The target is the ferrous iron transporter FeoA-like domain-containing protein from Helicobacter.

Target sequence: MKLDTCEYNRSYKVTAINLEDIVAKERLASLGIVIGALITSLQTSAKKATISVQVHQTIIALRSEEARQIEVEPM

Starting antibody Fv, with heavy (H:) and light (L:) chains each numbered sequentially: VH: QVQLQESGPGLVKPSETLSLTCTVSGFSDDINVWSWIRQPPGKGLEWIGYIFSSGSSGFHSPLKSRVTISVDTSKNQFSLKLSSVTAADTAVYYCAKVTIEARPSSVAILYFSYWGQGTLVTVSS VL: DIQMTQSPSSLSASVGDRVTITCRASENVNNNLAWYQQKQGKAPKLLLYAADKLEDGVPSRFSGSGSGTDYTLTISSLQPEDFATYFCQHLLRTPWTFGQGTKLEIK

Co-folded model of the target and the binder:
């Protein structure tokens, strides 16, 4: 499933990162968003343009188009 | 203008549960996050925890086993419950709005943009 | 946990003085730092966020600088209403801890 469709307050494991932009992919990796990482979805903005997620103890804001390119599975 | 107001009992007996409510208004942000902070008399600020409108929450580890933070979006309220209180829990309790400034693929910029007036809770028999 | 140490713990100054307060983090907080002012008996008020960004409505005599582990709040010309306690806070990751505070008193 895609990260932008996850339930709130539930842990998911990253199974794929399908971004073609290498700079964006490297930024995600530097934030701890790599295959095998655990992510919790916290909230989506009212217009669903931005998704707040927690990786470890850090809150990260992603664009919805980026989150749609991150595949996850429920833990 | 964002406004926050704490309410609840100012006196709580030892071993009982401290219960506070924060009523919020005037906010327009797409993502709404709230926090509780306390300040023992004459001392510094101690962060307690946060909650998103979605119900997602996080807490300071030493308090985690005694703290519940909840949100009621239909009433524009969020609450704090702290169980098994002692004299060490005597403090001014503040509620605050956490502003998140999102940047693509970056750590979010966070800050406590608006604070309530604070309410003193005394733990005493 | 990331610990925040402020220096000095207190200082005395006169109206018109330039005042500098420092905040040191136990590890790199990458500019995820806010400064607050608290007057006696009042709630804290946000002054700066992201290390150097001034909150709307805060006088321009307040400024922030620093990077990594070392951050500074500067008041360029102290006014009577600036006597207060000042707190830094990191917000890189939970827990979002505060410094112990710096009390600024009238000399």
């Amino acid at each position: 499933m895609k990260l932008d469709t996850c339930e709130y307050n539930r842990s998911y494991k990253v199974t794929a990162i399908n971004l073609e932009d290498i700079v964006a992919k490297e930024r995600l990796a530097s934030l701890g968003i790599v295959i095998g990482a655990l992510i919790t979805s916290l909230q989506t903005s009212a217009k669903k343009a931005t998704i707040s997620v927690q990786v470890h103890q850090t809150i990260i804001a992603l664009r919805s188009e980026e989150a749609r390119q991150i595949e996850v599975e429920p833990m | 203008q964002v406004q926050l107001q704490e309410s609840g009992p100012g006196l709580v007996k030892p071993s009982e549960t401290l219960s506070l409510t924060c009523t919020v208004s005037g906010f327009s942000d797409d993502i709404n996050v709230w926090s509780w902070i306390r300040q023992p008399p004459g001392k510094g600020l101690e962060w307690i925890g946060y909650i998103f409108s979605s119900g997602s929450s996080g807490f300071h580890s030493p308090l985690k086993s005694r703290v519940t933070i909840s949100v009621d979006t239909s009433k524009n309220q969020f609450s704090l419950k702290l169980s098994s209180v002692t004299a060490a829990d005597t403090a001014v309790y503040y509620c605050a709005k956490v502003t998140i400034e999102a940047r693509p693929s970056s750590v979010a910029i966070l800050y406590f943009s608006y604070w309530g007036q604070g309410t003193l809770v005394t733990v005493s028999s | 946990d990331i610990q925040m140490t402020q220096s000095p713990s207190s200082l005395s100054a006169s109206v018109g003085d330039r005042v500098t307060i420092t905040c040191r983090a136990s590890e790199n907080v990458n500019n995820n730092l806010a400064w607050y002012q608290q007057k006696q008996g009042k709630a804290p008020k946000l002054l700066l966020y992201a290390a150097d960004k001034l909150e709307d409505g805060v006088p321009s005599r307040f400024s922030g600088s620093g990077s990594g582990t070392d951050y500074t709040l500067t008041i360029s010309s102290l006014q009577p209403e600036d006597f207060a306690t000042y707190f830094c806070q990191h917000l890189l990751r939970t827990p979002w801890t505060f410094g112990q505070g710096t009390k600024l008193e009238i000399k």

All structures and outcomes here are computed predictions, with no experiment behind them.

The first round changes H:serine 54 to alanine. In CDR-H2, this serine rests against the target's Tyr8 and hydrogen-bonds to the backbone of Leu42 (unprefixed residues are always the target's). When you put alanine here, predicted affinity holds, and the starting Fv remains the working design. Alanine gives up the bond but touches Tyr8 and Gln43, so the hydroxyl seems dispensable.

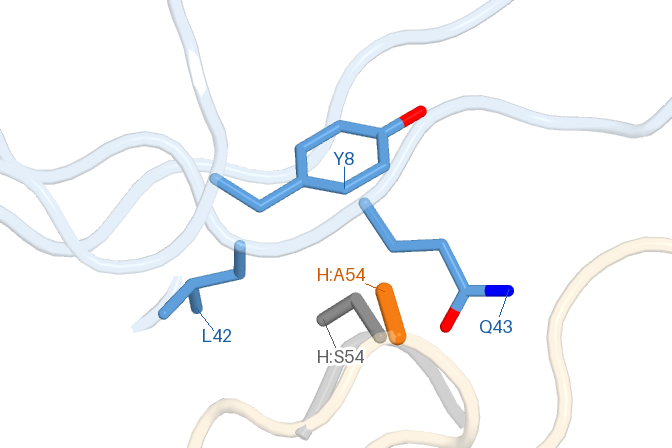
H:serine 54 to alanine beside Tyr8, Leu42 and Gln43, with the old side chain gray, the new one orange and target residues blue. The close-ups each come from a single predicted structure, whose polar contacts are dashed; only those that persist from model to model count as bonds in the text.

The second round changes H:serine 105 to valine in CDR-H3, where the serine hydrogen-bonds to Glu66. The swap has no appreciable effect on predicted binding and is not kept. Valine lies against Ala24, Arg27, Leu28 and Glu66, and this packing may roughly repay the lost bond.

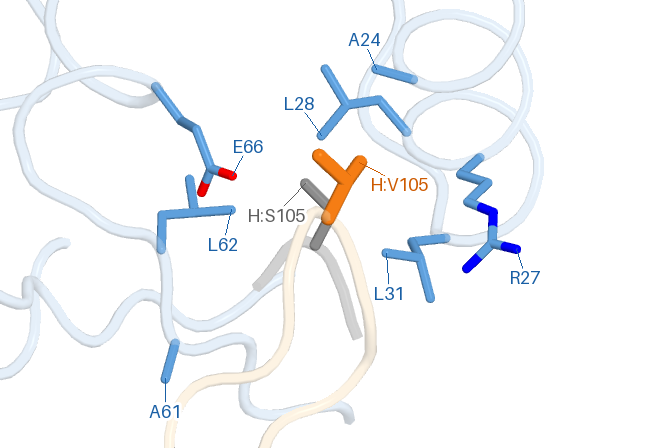
H:serine 105 to valine, with Ala24, Arg27, Leu28 and Glu66.

The third round pairs H:aspartate 30 to tyrosine with L:threonine 94 to tyrosine. The aspartate, in CDR-H1, touches Ser45 and Ala46, while the threonine, in CDR-L3, bonds to Gln57 through its own backbone. Upon these swaps, the complex is predicted to form about as readily, and neither is adopted. H:Tyr30 retains only Ala46. L:Tyr94 leans on Gln57 and preserves the backbone bonds, which need no particular side chain.

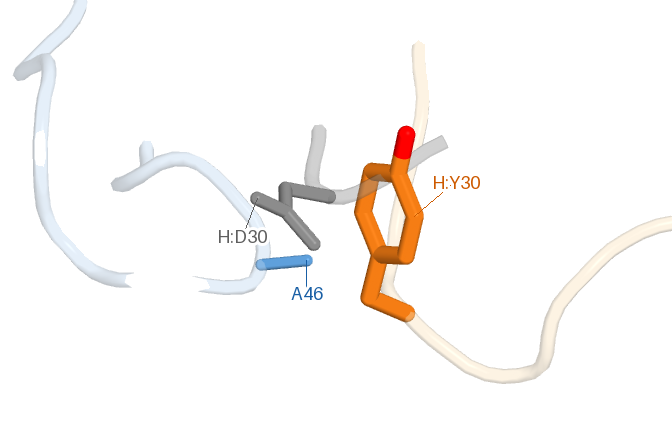
H:aspartate 30 to tyrosine near Ala46, with the old binder overlaid on the new pose.

The fourth round changes L:leucine 92 to valine, at a CDR-L3 position that only grazes Thr58. What this does to predicted binding is strengthen it greatly, and the variant becomes the working design. Valine is just as peripheral, so its own contacts do not explain the gain. Elsewhere, H:Ser106 gains hydrogen bonds to Arg27 and the Ala61 backbone, and H:Phe52 reaches Ser52. Meanwhile H:Pro104, H:Ser105 and H:Val107 let go of Arg63, Glu66 and Thr58, respectively. The shorter, branched side chain may act indirectly, letting CDR-H3 settle differently.

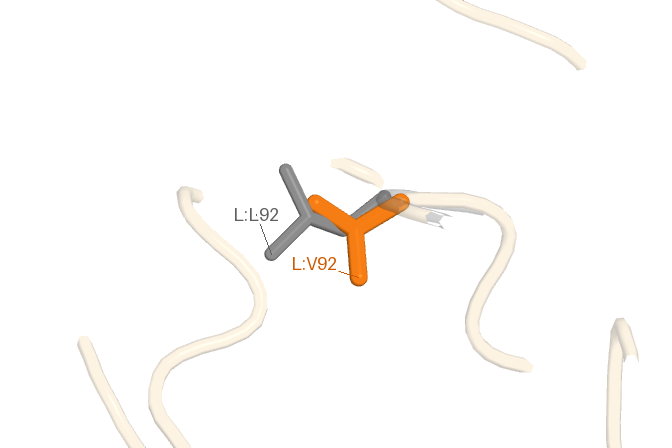
L:leucine 92 to valine, with no target residue near enough to be drawn.

The fifth round combines H:serine 105 to alanine with L:threonine 94 to alanine. Both residues now make backbone hydrogen bonds, the serine to Arg27 and the threonine to Gln57. According to the prediction, the pair probably impairs binding severely, and it is dropped. The variant cannot be placed reliably on the target, so there are no new contacts to read. Alanine could in principle make the same bonds, which leaves the cause open.

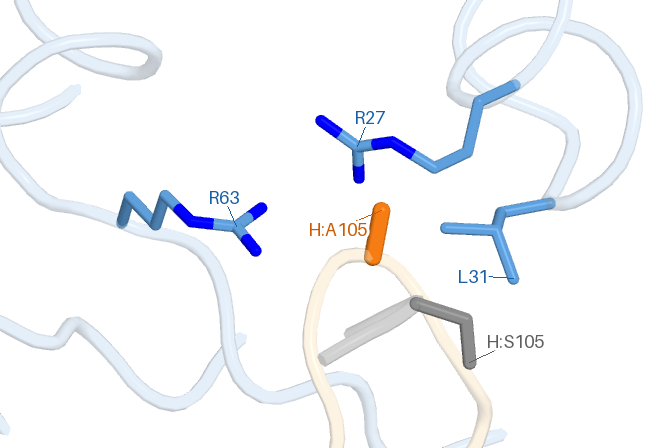
H:serine 105 to alanine, overlaid on the earlier pose near Arg27, Leu31 and Arg63.

The sixth round changes H:serine 54 to isoleucine and H:serine 105 to isoleucine. The former touches Tyr8 and bonds to Leu42 and Gln43, and the latter bonds to Arg27. Applied to the working design, the swaps yield a far looser predicted binder and are discarded. H:Ile105 covers much the same patch as the earlier valine. H:Ile54 touches Tyr8 and Leu42 but makes no hydrogen bonds, and neighboring H:Ser53 loses its bond to Gln43. Crowding in CDR-H2 is plausible, though neither swap is isolated.

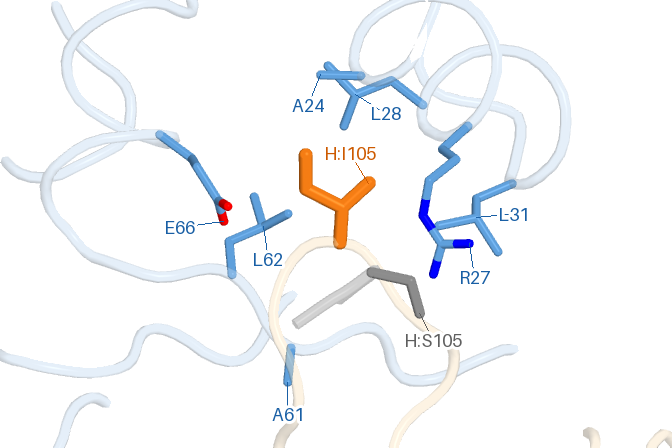
H:serine 105 to isoleucine near Ala24, Arg27, Leu28 and Glu66, with the old binder overlaid on the new pose.

The seventh round changes H:serine 106 to glycine. This serine pairs backbone to backbone with Ala61, touches Leu62, and bonds through its hydroxyl to Arg27 and the Ala61 backbone. When you put glycine in its place, predicted affinity falls, so serine stays. Of those contacts only the backbone pairing survives, although H:Ala108 gains a backbone bond to Ile59. The hydroxyl appears to be a useful link between a target helix and strand, and glycine may also loosen the loop.

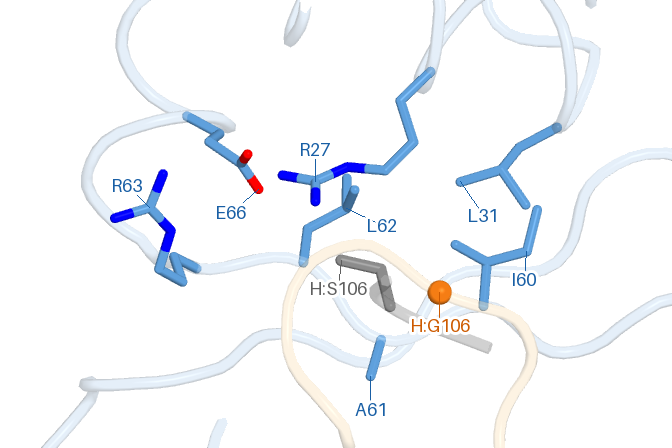
H:serine 106 to glycine, with Arg27, Ala61 and Leu62.

The eighth round pairs H:serine 57 to threonine with L:tryptophan 96 to methionine. The serine merely brushes Asn9, whereas the tryptophan sits against Ile59. The combination sharply weakens predicted binding and is set aside. Threonine remains marginal, methionine scarcely reaches Ile59, and H:Phe52 loses Ile59 too. The likelier cause is the missing indole, a broad, rigid cover for this hydrophobic strand residue that a flexible methionine would struggle to replace.

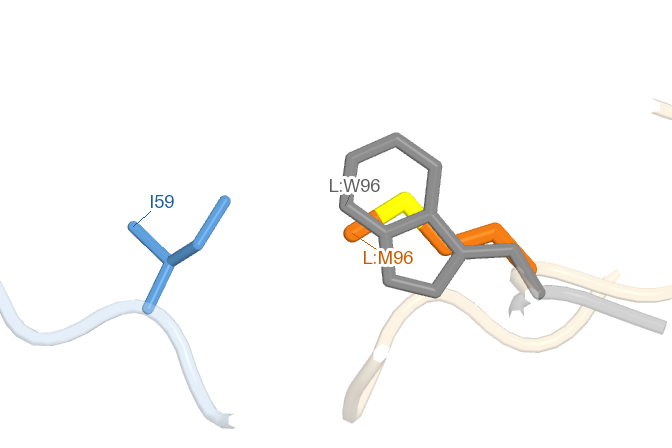
L:tryptophan 96 to methionine beside Ile59.

The ninth round brings H:glycine 55 to histidine together with H:serine 106 to tryptophan. The glycine has only slight contact with Asn9, and the serine links Arg27, Ala61 and Leu62. Upon these swaps, the modelled complex forms much less readily, and the working design stands. Tryptophan spreads over Ala24, Arg27, Leu28, Leu31 and Leu62 and bonds to Glu66, but the serine's hydroxyl bonds are gone. Histidine stays peripheral, while H:Ser53 and H:Ser54 lose their bonds to Gln43. Either a strained CDR-H2 turn or the bulk in CDR-H3 could outweigh the added surface.

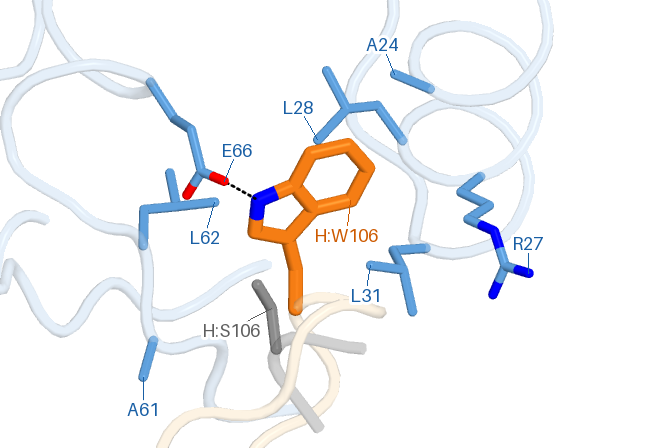
H:serine 106 to tryptophan among Ala24, Arg27, Leu28, Leu31, Leu62 and Glu66.

The tenth round changes H:serine 105 to tryptophan and H:serine 106 to valine. Both serines bond to Arg27, and the second also holds Ala61. What the pair does to predicted binding is weaken it greatly, so it is not retained. Tryptophan reaches Leu19, Ala24, Arg27, Leu28 and Glu66, but valine only skims Leu31, Ile60 and Ala61. Even the backbone pairing with Ala61 is lost, suggesting that the loop tip has been displaced.

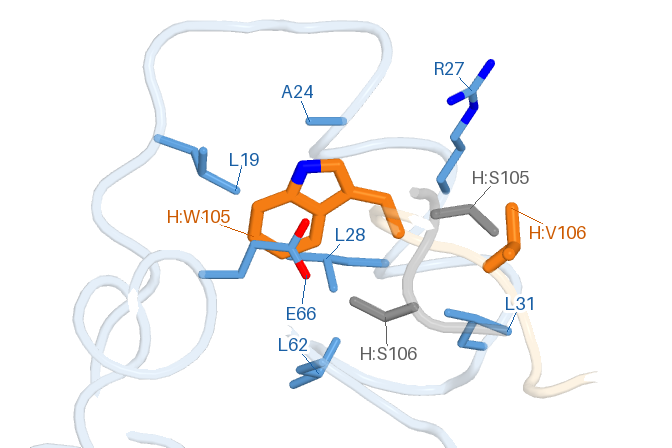
H:serine 105 to tryptophan and H:serine 106 to valine near Leu19, Arg27, Leu31 and Glu66, with the old binder overlaid on the new pose.

The eleventh round combines H:serine 106 to proline with H:alanine 108 to valine. The serine bridges Arg27 and Ala61, and the alanine touches Ile59. The swaps probably impair binding, the prediction indicates, and both are left behind. Proline nestles against Arg27, Leu28, Leu31 and Leu62, while valine contacts Leu31 in place of Ile59. With neither a hydroxyl nor a backbone NH, proline makes none of the serine's bonds. New bonds from H:Ser105 to Arg63 and Glu66 apparently fall short of compensating.

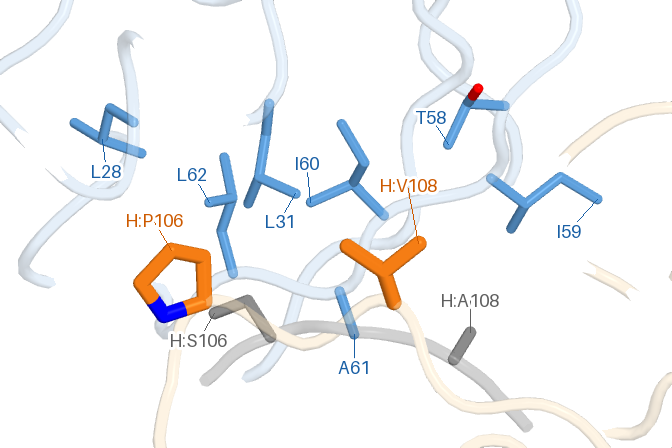
H:serine 106 to proline and H:alanine 108 to valine, with Leu28, Leu31, Ile59 and Leu62.

The twelfth round changes H:serine 54 to aspartate, where the serine meets Tyr8, Leu42 and Gln43. Applied to the working design, this yields a much looser predicted binder, and serine is kept. Aspartate touches Tyr8 and bonds to the Gln43 backbone, but the Leu42 bond goes, and H:Ser56 loses Asn9 and Leu42. Since alanine was tolerated in the starting Fv, the missing hydroxyl is unlikely to be the whole reason. Together with the isoleucine variant, this suggests a snug site for a small, neutral residue.

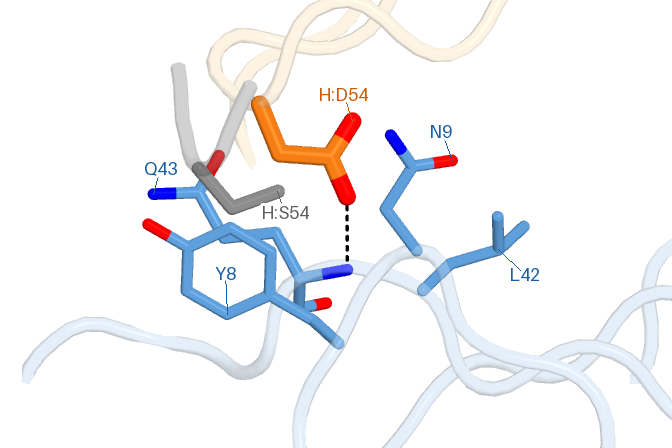
H:serine 54 to aspartate, with Tyr8, Asn9, Leu42 and Gln43.

The thirteenth round pairs H:serine 56 to alanine with H:serine 57 to threonine. H:Ser56 lies against Asn9 and Leu42 and bonds to the Leu42 backbone, while H:Ser57 hardly meets Asn9. When you put both swaps in, predicted affinity rises, making this the working design. Alanine keeps the packing without the bond, threonine stays marginal, and H:Asp30 gains a backbone bond to Ala46. A methyl group may suit Leu42 better, but the credit cannot be divided. The threonine's presence here also points further to the tryptophan's removal as the trouble in round eight.

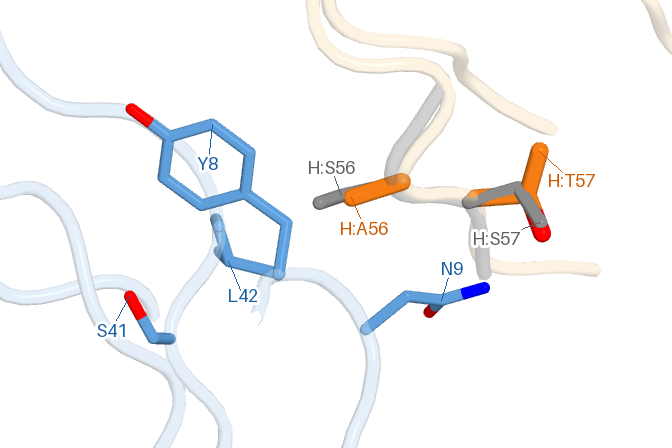
H:serine 56 to alanine and H:serine 57 to threonine, near Tyr8, Asn9 and Leu42.

The fourteenth round changes H:valine 33 to phenylalanine and H:alanine 102 to arginine. The valine, in CDR-H1, has no lasting contact with the target, and the alanine, in CDR-H3, just brushes Ala61. The pair improves predicted binding, and both swaps join the working design. Phenylalanine adds another ring against Ile59. Arginine bonds to the Ala61 backbone and lies along Ala61 and Arg63, although its positive charge comes close to Arg27 and Arg63. Either residue may be filling unused space, and any repulsion appears to be outweighed.

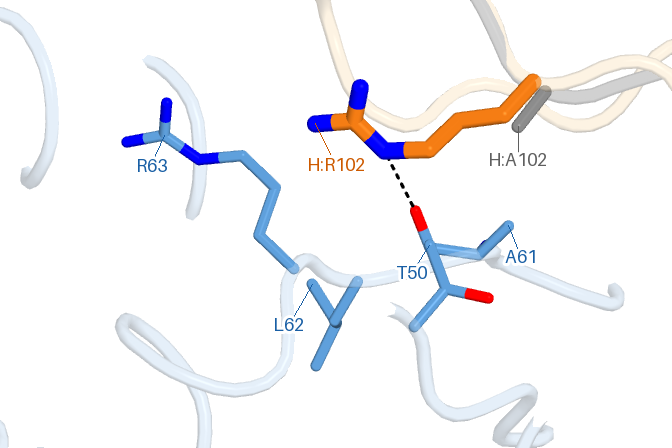
H:alanine 102 to arginine, with Thr50, Ala61, Leu62 and Arg63.

The fifteenth round combines H:serine 106 to glycine with H:valine 107 to leucine. The serine still holds Arg27, Ala61 and Leu62, and the valine only grazes Leu31. Upon these swaps, the complex is expected to form about as readily, and the working design is unchanged. Glycine again keeps just the Ala61 backbone pairing, while leucine makes firmer contact with Leu31. That packing may offset the cost glycine showed alone, though the swaps adopted since then could also contribute.

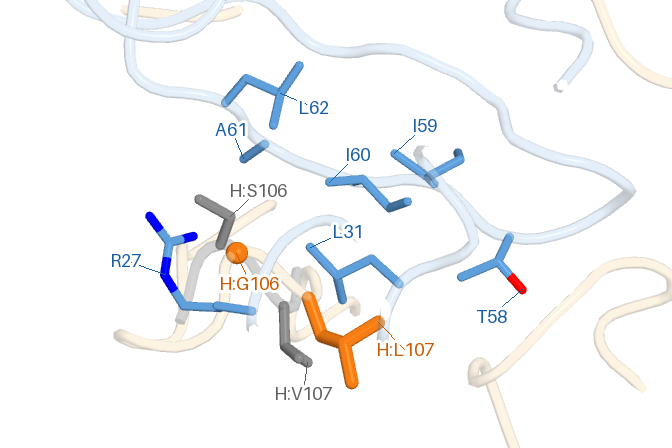
H:serine 106 to glycine and H:valine 107 to leucine, with Arg27, Leu31, Ala61 and Leu62.

The sixteenth round pairs H:serine 106 to leucine with L:valine 92 to serine. The serine ties Arg27 to Ala61, and the valine sits at the fringe near Thr58. What these swaps do to predicted binding is weaken it greatly, and neither is kept. Leucine touches Arg27, Leu28 and Leu31 and preserves the backbone pairing, and H:Arg102 gains a salt bridge to Glu66. L:Ser92 only brushes Gln57 and Thr58. The loss may reflect the missing hydroxyl at H:106, the removal of the valine's indirect support, or both.

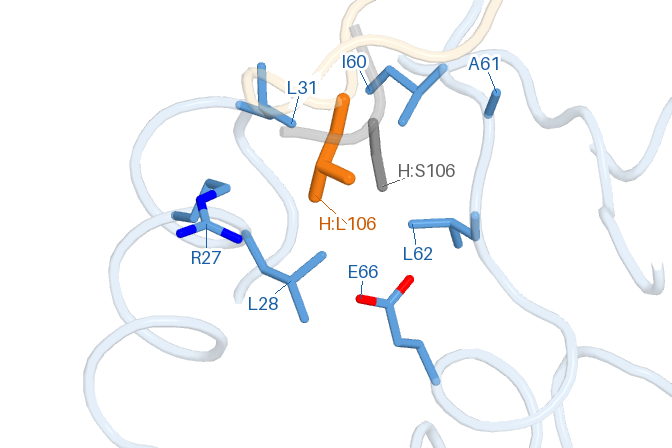
H:serine 106 to leucine, with Arg27, Leu28, Leu31 and Ala61.

The best design overall is the one from round fourteen, carrying H:Phe33, H:Ala56, H:Thr57, H:Arg102 and L:Val92. It is predicted to bind far better than the starting Fv, with a confidently modelled interface.

Final sequence: VH: QVQLQESGPGLVKPSETLSLTCTVSGFSDDINFWSWIRQPPGKGLEWIGYIFSSGATGFHSPLKSRVTISVDTSKNQFSLKLSSVTAADTAVYYCAKVTIERRPSSVAILYFSYWGQGTLVTVSS VL: DIQMTQSPSSLSASVGDRVTITCRASENVNNNLAWYQQKQGKAPKLLLYAADKLEDGVPSRFSGSGSGTDYTLTISSLQPEDFATYFCQHLVRTPWTFGQGTKLEIK

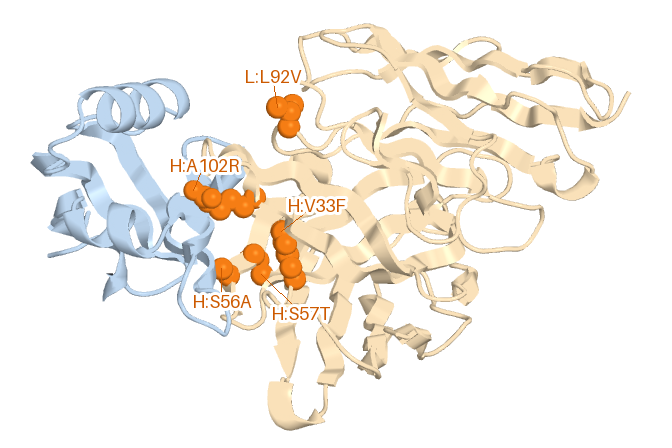
The final complex, with the target pale blue, the binder pale orange and the side chains that differ from the start as orange spheres.

On this target, the predictions favor aromatic cover over Ile59, supplied by H:Phe33, H:Tyr50, H:Phe52 and L:Trp96, with H:Ala108 alongside. They also favor hydrogen bonds to the exposed backbone, at Ala61 from H:Ser106 and H:Arg102, at Gln57 from L:Thr94, and at Ala46 and Lys47 from H:Asp30. The patch around Tyr8, Asn9 and Leu42 seems to want small, neutral residues at H:54 and H:56. Valine is preferred to leucine at L:92, despite hardly touching the target.

The predictions disfavor aspartate at H:54 and, less certainly because the swaps came in pairs, bulk at that position or loss of the ring at L:96. At H:106 they favor serine, with glycine breaking even only in the variant that also carries H:Leu107. Every variant with a larger, hydrophobic residue at H:106 fares worse, even those that cover more of the target, so the modelled preference there is for a small side chain that keeps the bonds to Arg27 and Ala61.